Reshaping a minibinder against nucleoside diphosphate kinase

The target is a eukaryotic nucleoside diphosphate kinase.

Target sequence: TDSSSDVHRLPGTDPVHWVIIGWTGVNERTFVAVKPDGVQRRLVGDIVRRFEKKGFKLVGMKLVQASEDLLKDHYRDLRTKPFFDGLVRYMGSGPVVAMVWQGLDVVKTSRRMLGETNPADSLPGTVRGDYCVEVGRNVIHGSDSVESAQREISLWFRNEEIQCWEDPASPWIYA

Starting binder sequence: GELFSDYSPRLQDDILDAAVEAVNQKKRVEALAGTPAMRSPAARKRAKIVMKEYEQMKAFMEEMERKRKEAEAKKQ

Every structure and binding effect described here is predicted by computation, not measured.

The first variant changes aspartate 13, in the binder's first helix, to serine, and it is a poorer predicted binder than the starting design. Asp13 forms salt bridges with the target's Arg111 and Arg128 and a hydrogen bond with its Thr117. The variant cannot be placed reliably on the target, but a neutral serine could not keep those salt bridges, which may explain the loss. The starting design remains the current lead.

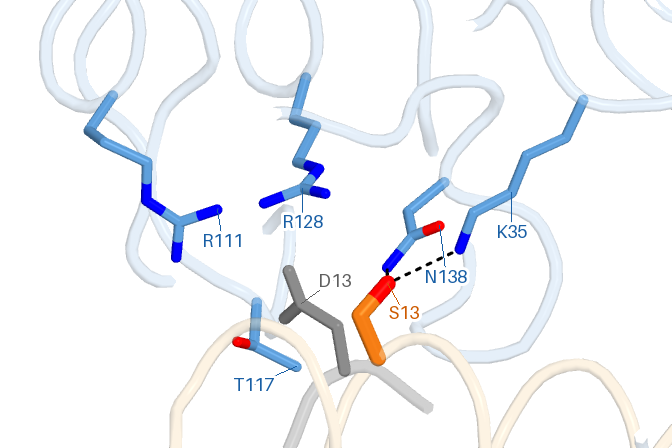
Aspartate 13 to serine, with the old side chain in gray, the new one in orange, and target residues including Arg111, Thr117 and Arg128 in blue. The close-ups each come from a single predicted structure, whose polar contacts are dashed; the text counts only contacts that most of the models share.

Mutating isoleucine 15 to glutamate gives a poorer predicted binder. Ile15, also in the first helix, rests against the target's Leu78 and Phe83. The glutamate's position is uncertain, although a charge would probably be costly to bury against such a hydrophobic patch.

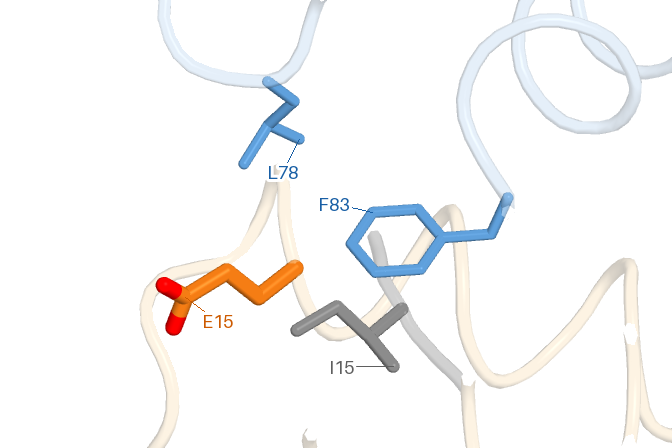
Isoleucine 15 to glutamate, beside the target's Leu78 and Phe83.

The next variant combines aspartate 14 to serine, valine 20 to proline and glutamate 21 to alanine, and is a poorer predicted binder. In the current lead these first-helix residues touch the target's Tyr75, Gly136 and Tyr90, respectively. No dependable model shows what replaces those contacts. Proline can disrupt a helix and smaller side chains cover less surface, but the mutations cannot be judged separately.

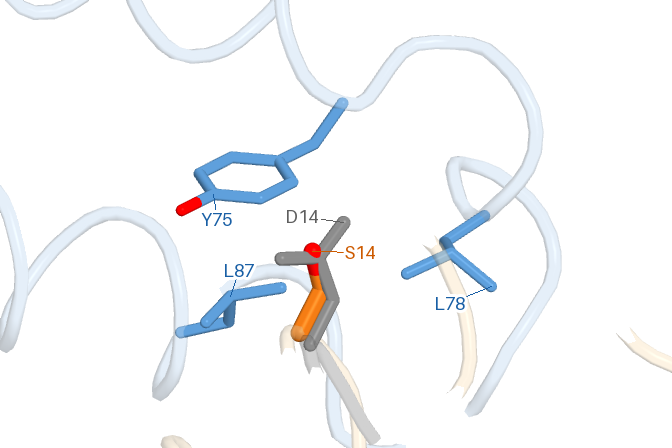
Aspartate 14 to serine, with the target's Tyr75, Leu78 and Leu87.

Together, arginine 10 to proline, aspartate 14 to alanine and glutamate 53 to glutamine leave predicted binding about the same, so they are not kept. Binder Arg10, near the start of the first helix, forms salt bridges with the target's Asp77, Asp144 and Glu152, whereas proline simply lies against target Arg111, His141 and Asp144. Binder Ala14 still touches target Tyr75 and adds Leu87. In the second helix, binder Glu53 pairs with target Arg89 but sits near the like-charged Asp85, and glutamine only grazes them. Binder Asp13 also trades its salt bridge with target Arg111 for a hydrogen bond to Asn138. Gains and losses may be cancelling.

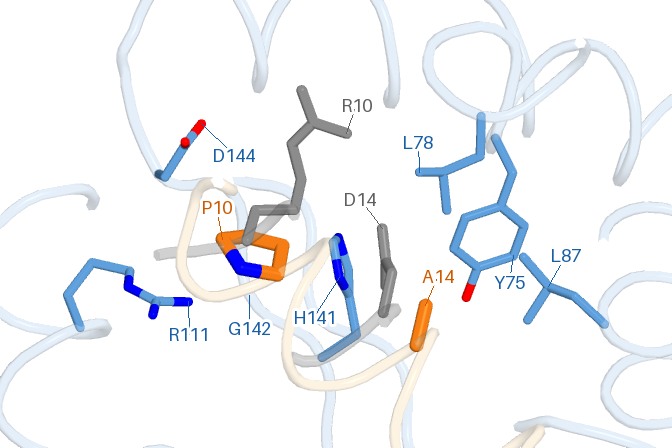
Arginine 10 to proline and aspartate 14 to alanine, with the target's Tyr75, Leu87, Arg111, His141 and Asp144.

With isoleucine 15 changed to threonine, the design is a poorer predicted binder. Threonine is branched like isoleucine but smaller and more polar, and its contacts here are unresolved. Taken with the glutamate result, this suggests that the target's Leu78 and Phe83 prefer a nonpolar neighbor.

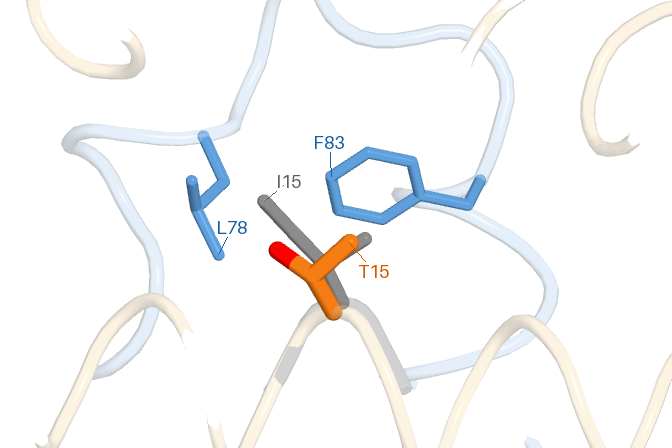
Isoleucine 15 to threonine, beside the target's Leu78 and Phe83.

Aspartate 13 to asparagine yields a poorer predicted binder. Asparagine has nearly the shape of aspartate without the charge, which makes the comparison informative even without a trustworthy bound structure. The attraction to the target's Arg111 and Arg128 seems to matter.

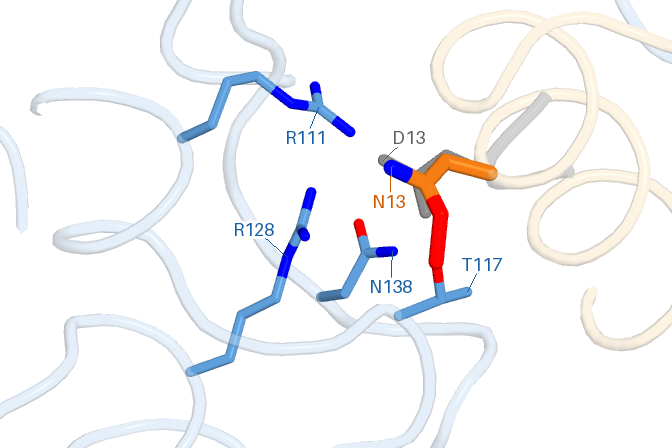
Aspartate 13 to asparagine, among the target's Arg111, Thr117, Arg128 and Asn138.

Changing aspartate 13 to lysine also makes a poorer predicted binder. How this variant would sit is unclear, but a long, positive side chain would presumably be repelled by the target arginines that pair with aspartate.

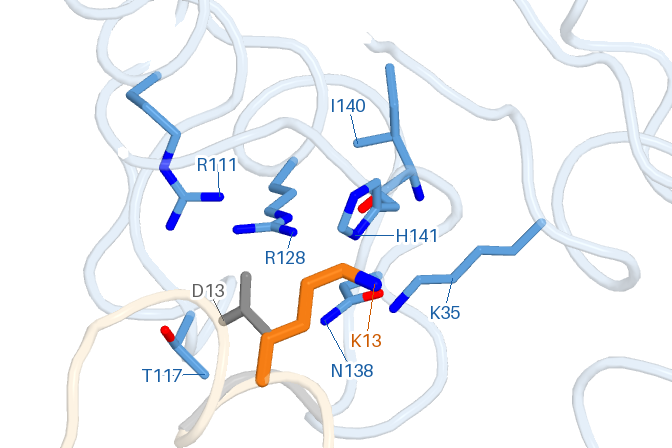
Aspartate 13 to lysine, overlaid on the earlier design's pose, with the target's Lys35, Arg111, Thr117 and Arg128.

A variant taking aspartate 13 to histidine is a poorer predicted binder, again with no reliable placement. The ring is bulky and mostly neutral, so it is probably a weak substitute for a compact carboxylate beside the target's Arg111 and Arg128. The starting design is still the current lead.

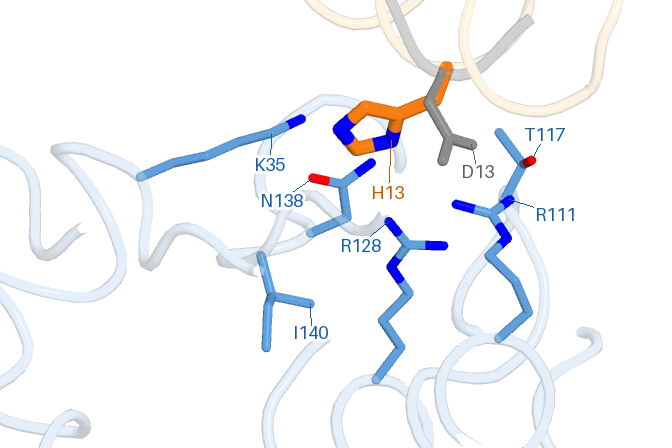
Aspartate 13 to histidine, overlaid on the earlier design's pose, with the target's Arg111, Thr117, Arg128 and Asn138.

Leucine 11 to histidine, in the first helix, produces a better predicted binder and becomes the current lead. Histidine touches the same target residues as leucine, Asp77 and Leu78, and a polar ring may suit this partly charged, partly greasy surface better. The gain could also come from shifts elsewhere. Binder Arg10 gains a hydrogen bond to target Ser148 and is no longer close to the like-charged Arg151. Binder Asp14 takes over from Ile15 in touching target Leu78, and binder Phe60 reaches target Pro82.

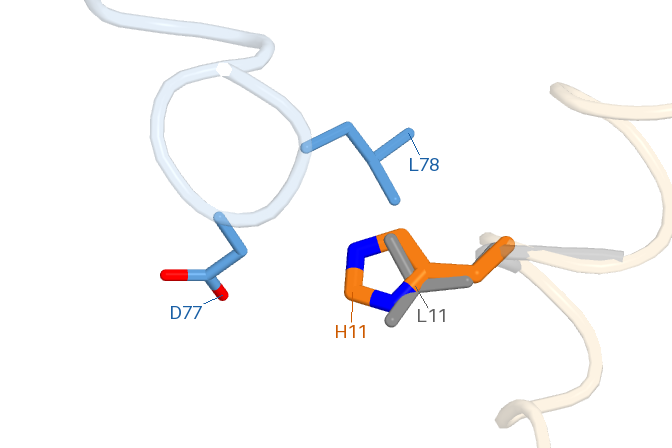
Leucine 11 to histidine, against the target's Asp77 and Leu78.

On this His11 background, arginine 10 to tyrosine gives a far poorer predicted binder. Tyrosine cannot reproduce arginine's salt bridges with the target's Asp77, Asp144 and Glu152, and no convincing complex emerges. Lost charge may not be the whole story, since the earlier variant containing Pro10 holds level. The large, rigid ring may simply fit badly.

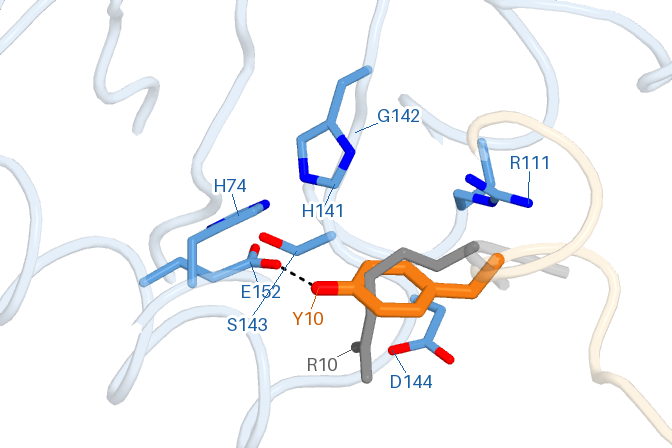
Arginine 10 to tyrosine, near the target's Arg111, His141, Asp144 and Glu152.

Lengthening aspartate 13 to glutamate results in a poorer predicted binder. Glutamate preserves the salt bridges to the target's Arg111 and Arg128 and the hydrogen bond to Thr117, so its own contacts do not explain the drop. However, binder Arg10 loses its links to target Asp77 and Ser148. The extra methylene may nudge the helix, suggesting that length matters here as well as charge.

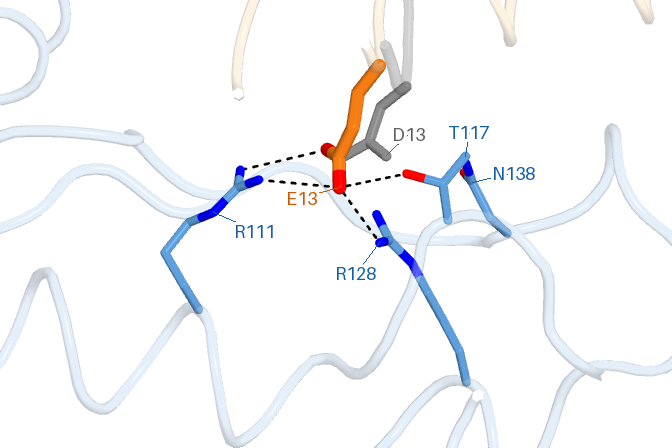
Aspartate 13 to glutamate, among the target's Arg111, Thr117, Arg128 and Asn138.

The variant carrying arginine 10 to asparagine is a far better predicted binder, and it becomes the current lead with His11 retained. Asparagine gives up arginine's salt bridges, stays against target His141, and hydrogen bonds to target Arg111 and the backbone of Gly142. Binder Asp13 gains a hydrogen bond to target Asn138 and binder Tyr7 meets target Leu78, while binder Ser8 and Pro9 let go of target Asp144. A compact amide may fit this site at less cost than a long, flexible arginine, whose exposed salt bridges must compete with water.

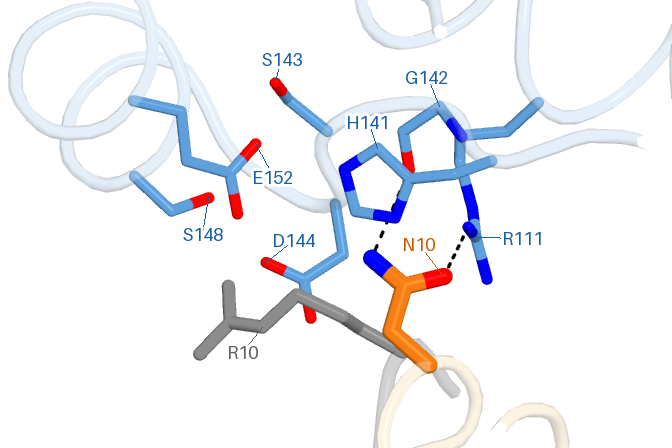
Arginine 10 to asparagine, near the target's Arg111, His141, Gly142 and Asp144.

Combining asparagine 10 to arginine, histidine 11 to isoleucine and aspartate 13 to glutamate makes a far poorer predicted binder. Binder Arg10 pairs with target Asp144 but lacks asparagine's hydrogen bonds to Arg111 and Gly142. Binder Ile11 keeps the contact with target Leu78, and binder Glu13 pairs with target Arg111 and Arg128. The variant undoes a favorable mutation and repeats an unfavorable one, so both probably contribute, while the effect of isoleucine is unknown.

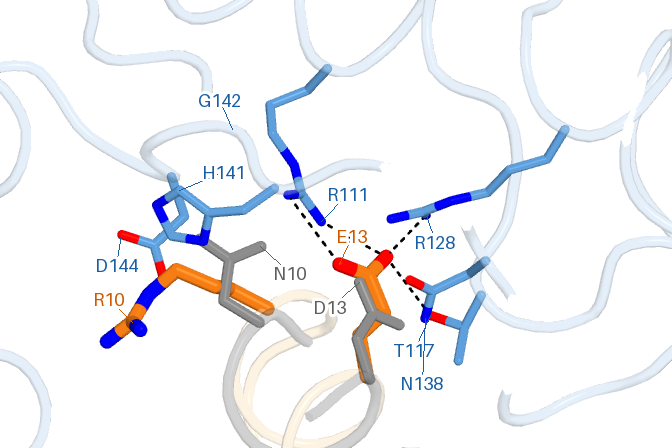
Aspartate 13 to glutamate and asparagine 10 to arginine, with the target's Arg111, Arg128, His141 and Asp144.

Asparagine 10 to arginine, aspartate 17 to serine and glutamate 53 to aspartate together give a better predicted binder, and all three pass into the current lead. Binder Asp17, in the first helix, pairs with target Lys35 but lies near the like-charged Asp37. Serine removes that repulsion and hydrogen bonds to the target's Lys35, Asn138 and Gly136 backbone. Binder Asp53 keeps the salt bridge with target Arg89, binder Arg10 pairs with target Asp144 and Glu152, and binder Asp13 regains target Arg111. This variant differs from the earlier His11 lead only by Ser17 and Asp53, so that pair is favorable, although neither is tested alone.

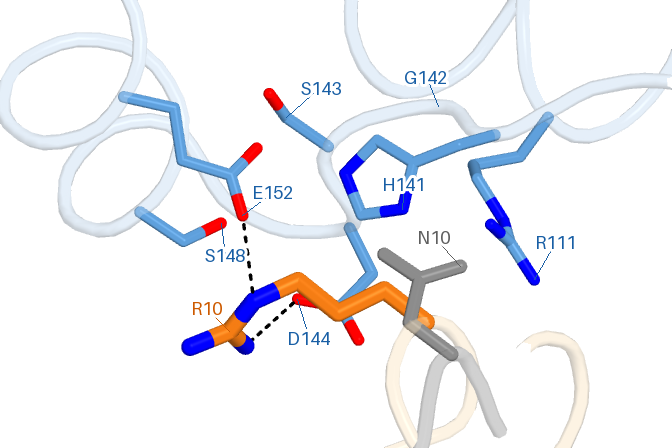
Asparagine 10 to arginine, near the target's His141, Asp144, Ser148 and Glu152.

Leucine 16 to methionine makes neither a better nor a poorer predicted binder, and leucine stays. Both side chains reach from the first helix to target Val135. Methionine also touches target Thr117, but binder Ile15 loses a contact with target Leu78, perhaps offsetting any benefit.

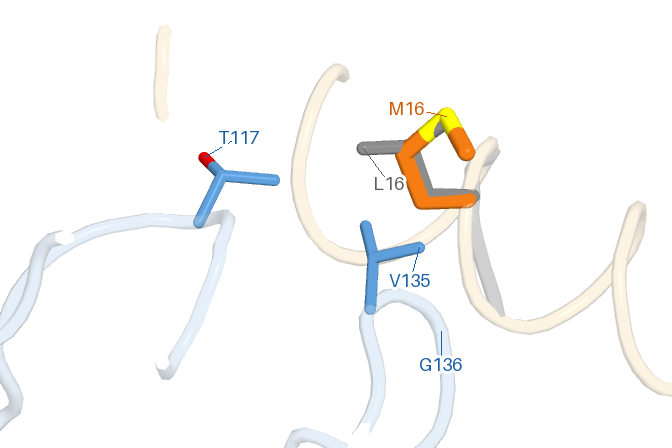
Leucine 16 to methionine, beside the target's Thr117, Val135 and Gly136.

Predicted binding is essentially unchanged by asparagine 24 to leucine, which is not carried forward. Either residue, farther along the first helix, only brushes target Arg137, so there is probably little for leucine to bury. Binder Ile15 again loses touch with target Leu78, with no evident cost.

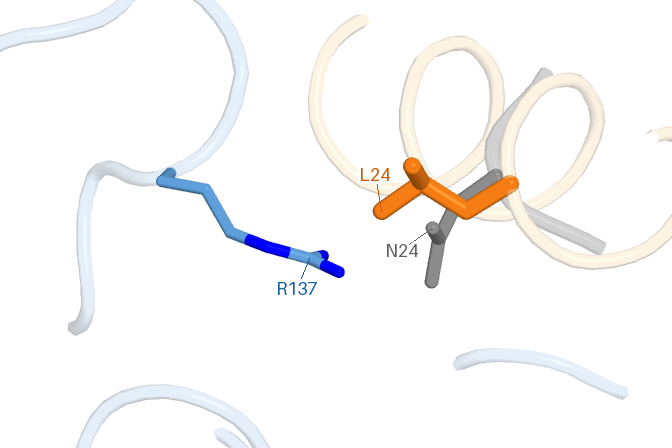
Asparagine 24 to leucine, near the target's Arg137.

A variant with arginine 10 to lysine, aspartate 13 to leucine and leucine 16 to isoleucine is a far poorer predicted binder. Binder Lys10 retains salt bridges to target Asp144 and Glu152, and binder Ile16 still meets target Val135. Binder Leu13 rests on target Thr117 and Asn138 but cannot pair with Arg111 or Arg128, and binder Asp14 loses its hydrogen bond to target His141. Earlier results make the loss of Asp13 the likeliest cause, though this variant does not isolate it.

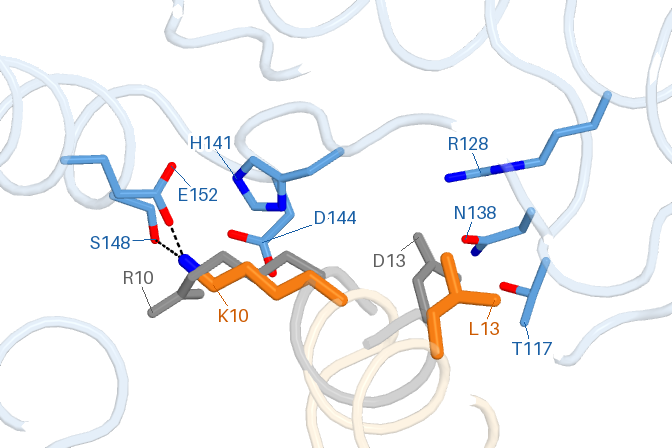
Arginine 10 to lysine and aspartate 13 to leucine, with the target's Thr117, Arg128, Asn138, Asp144 and Glu152.

The best design overall therefore carries leucine 11 to histidine, aspartate 17 to serine and glutamate 53 to aspartate, with position 10 back at arginine. It is a far better predicted binder than the start, and its interface is modelled with confidence.

Final binder sequence: GELFSDYSPRHQDDILSAAVEAVNQKKRVEALAGTPAMRSPAARKRAKIVMKDYEQMKAFMEEMERKRKEAEAKKQ

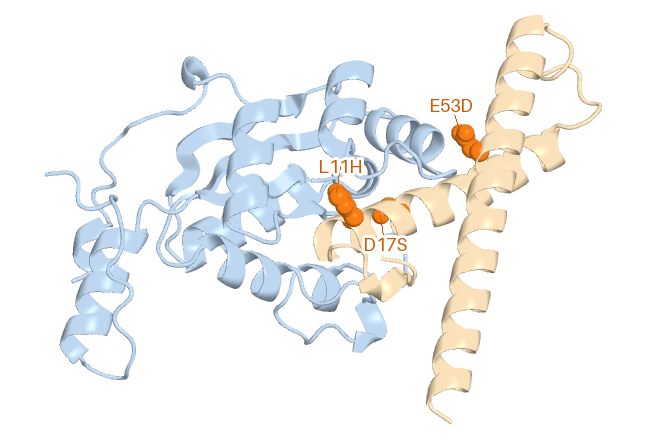
The whole final complex, with the target in pale blue, the binder in pale orange and the side chains that differ from the start as orange spheres.

Against this target, the predictions favor a first helix with closely fitted polar side chains. The clearest preference is for aspartate at binder position 13, facing the target's Arg111, Arg128 and Thr117, where neutral, positive and longer acidic replacements all fare worse. Binder position 15 favors a hydrophobic residue such as isoleucine against target Leu78 and Phe83, and position 11 favors histidine over leucine. At position 10, asparagine far outperforms arginine in the only direct comparison, although the best design has arginine and asparagine is untested alongside Ser17 and Asp53.

Those two residues are favored as a pair, placing a small hydrogen-bonding group by target Lys35 and a short acid by target Arg89. In the final model, binder Asp14 also engages target Lys35, Tyr75 and His141, while binder Met57 and Phe60 cover target Phe83. Binder positions 16 and 24 tolerate the single mutations tried without gaining from them. The predictions argue against replacing Asp13, putting a polar or charged residue at position 15, or introducing tyrosine at position 10.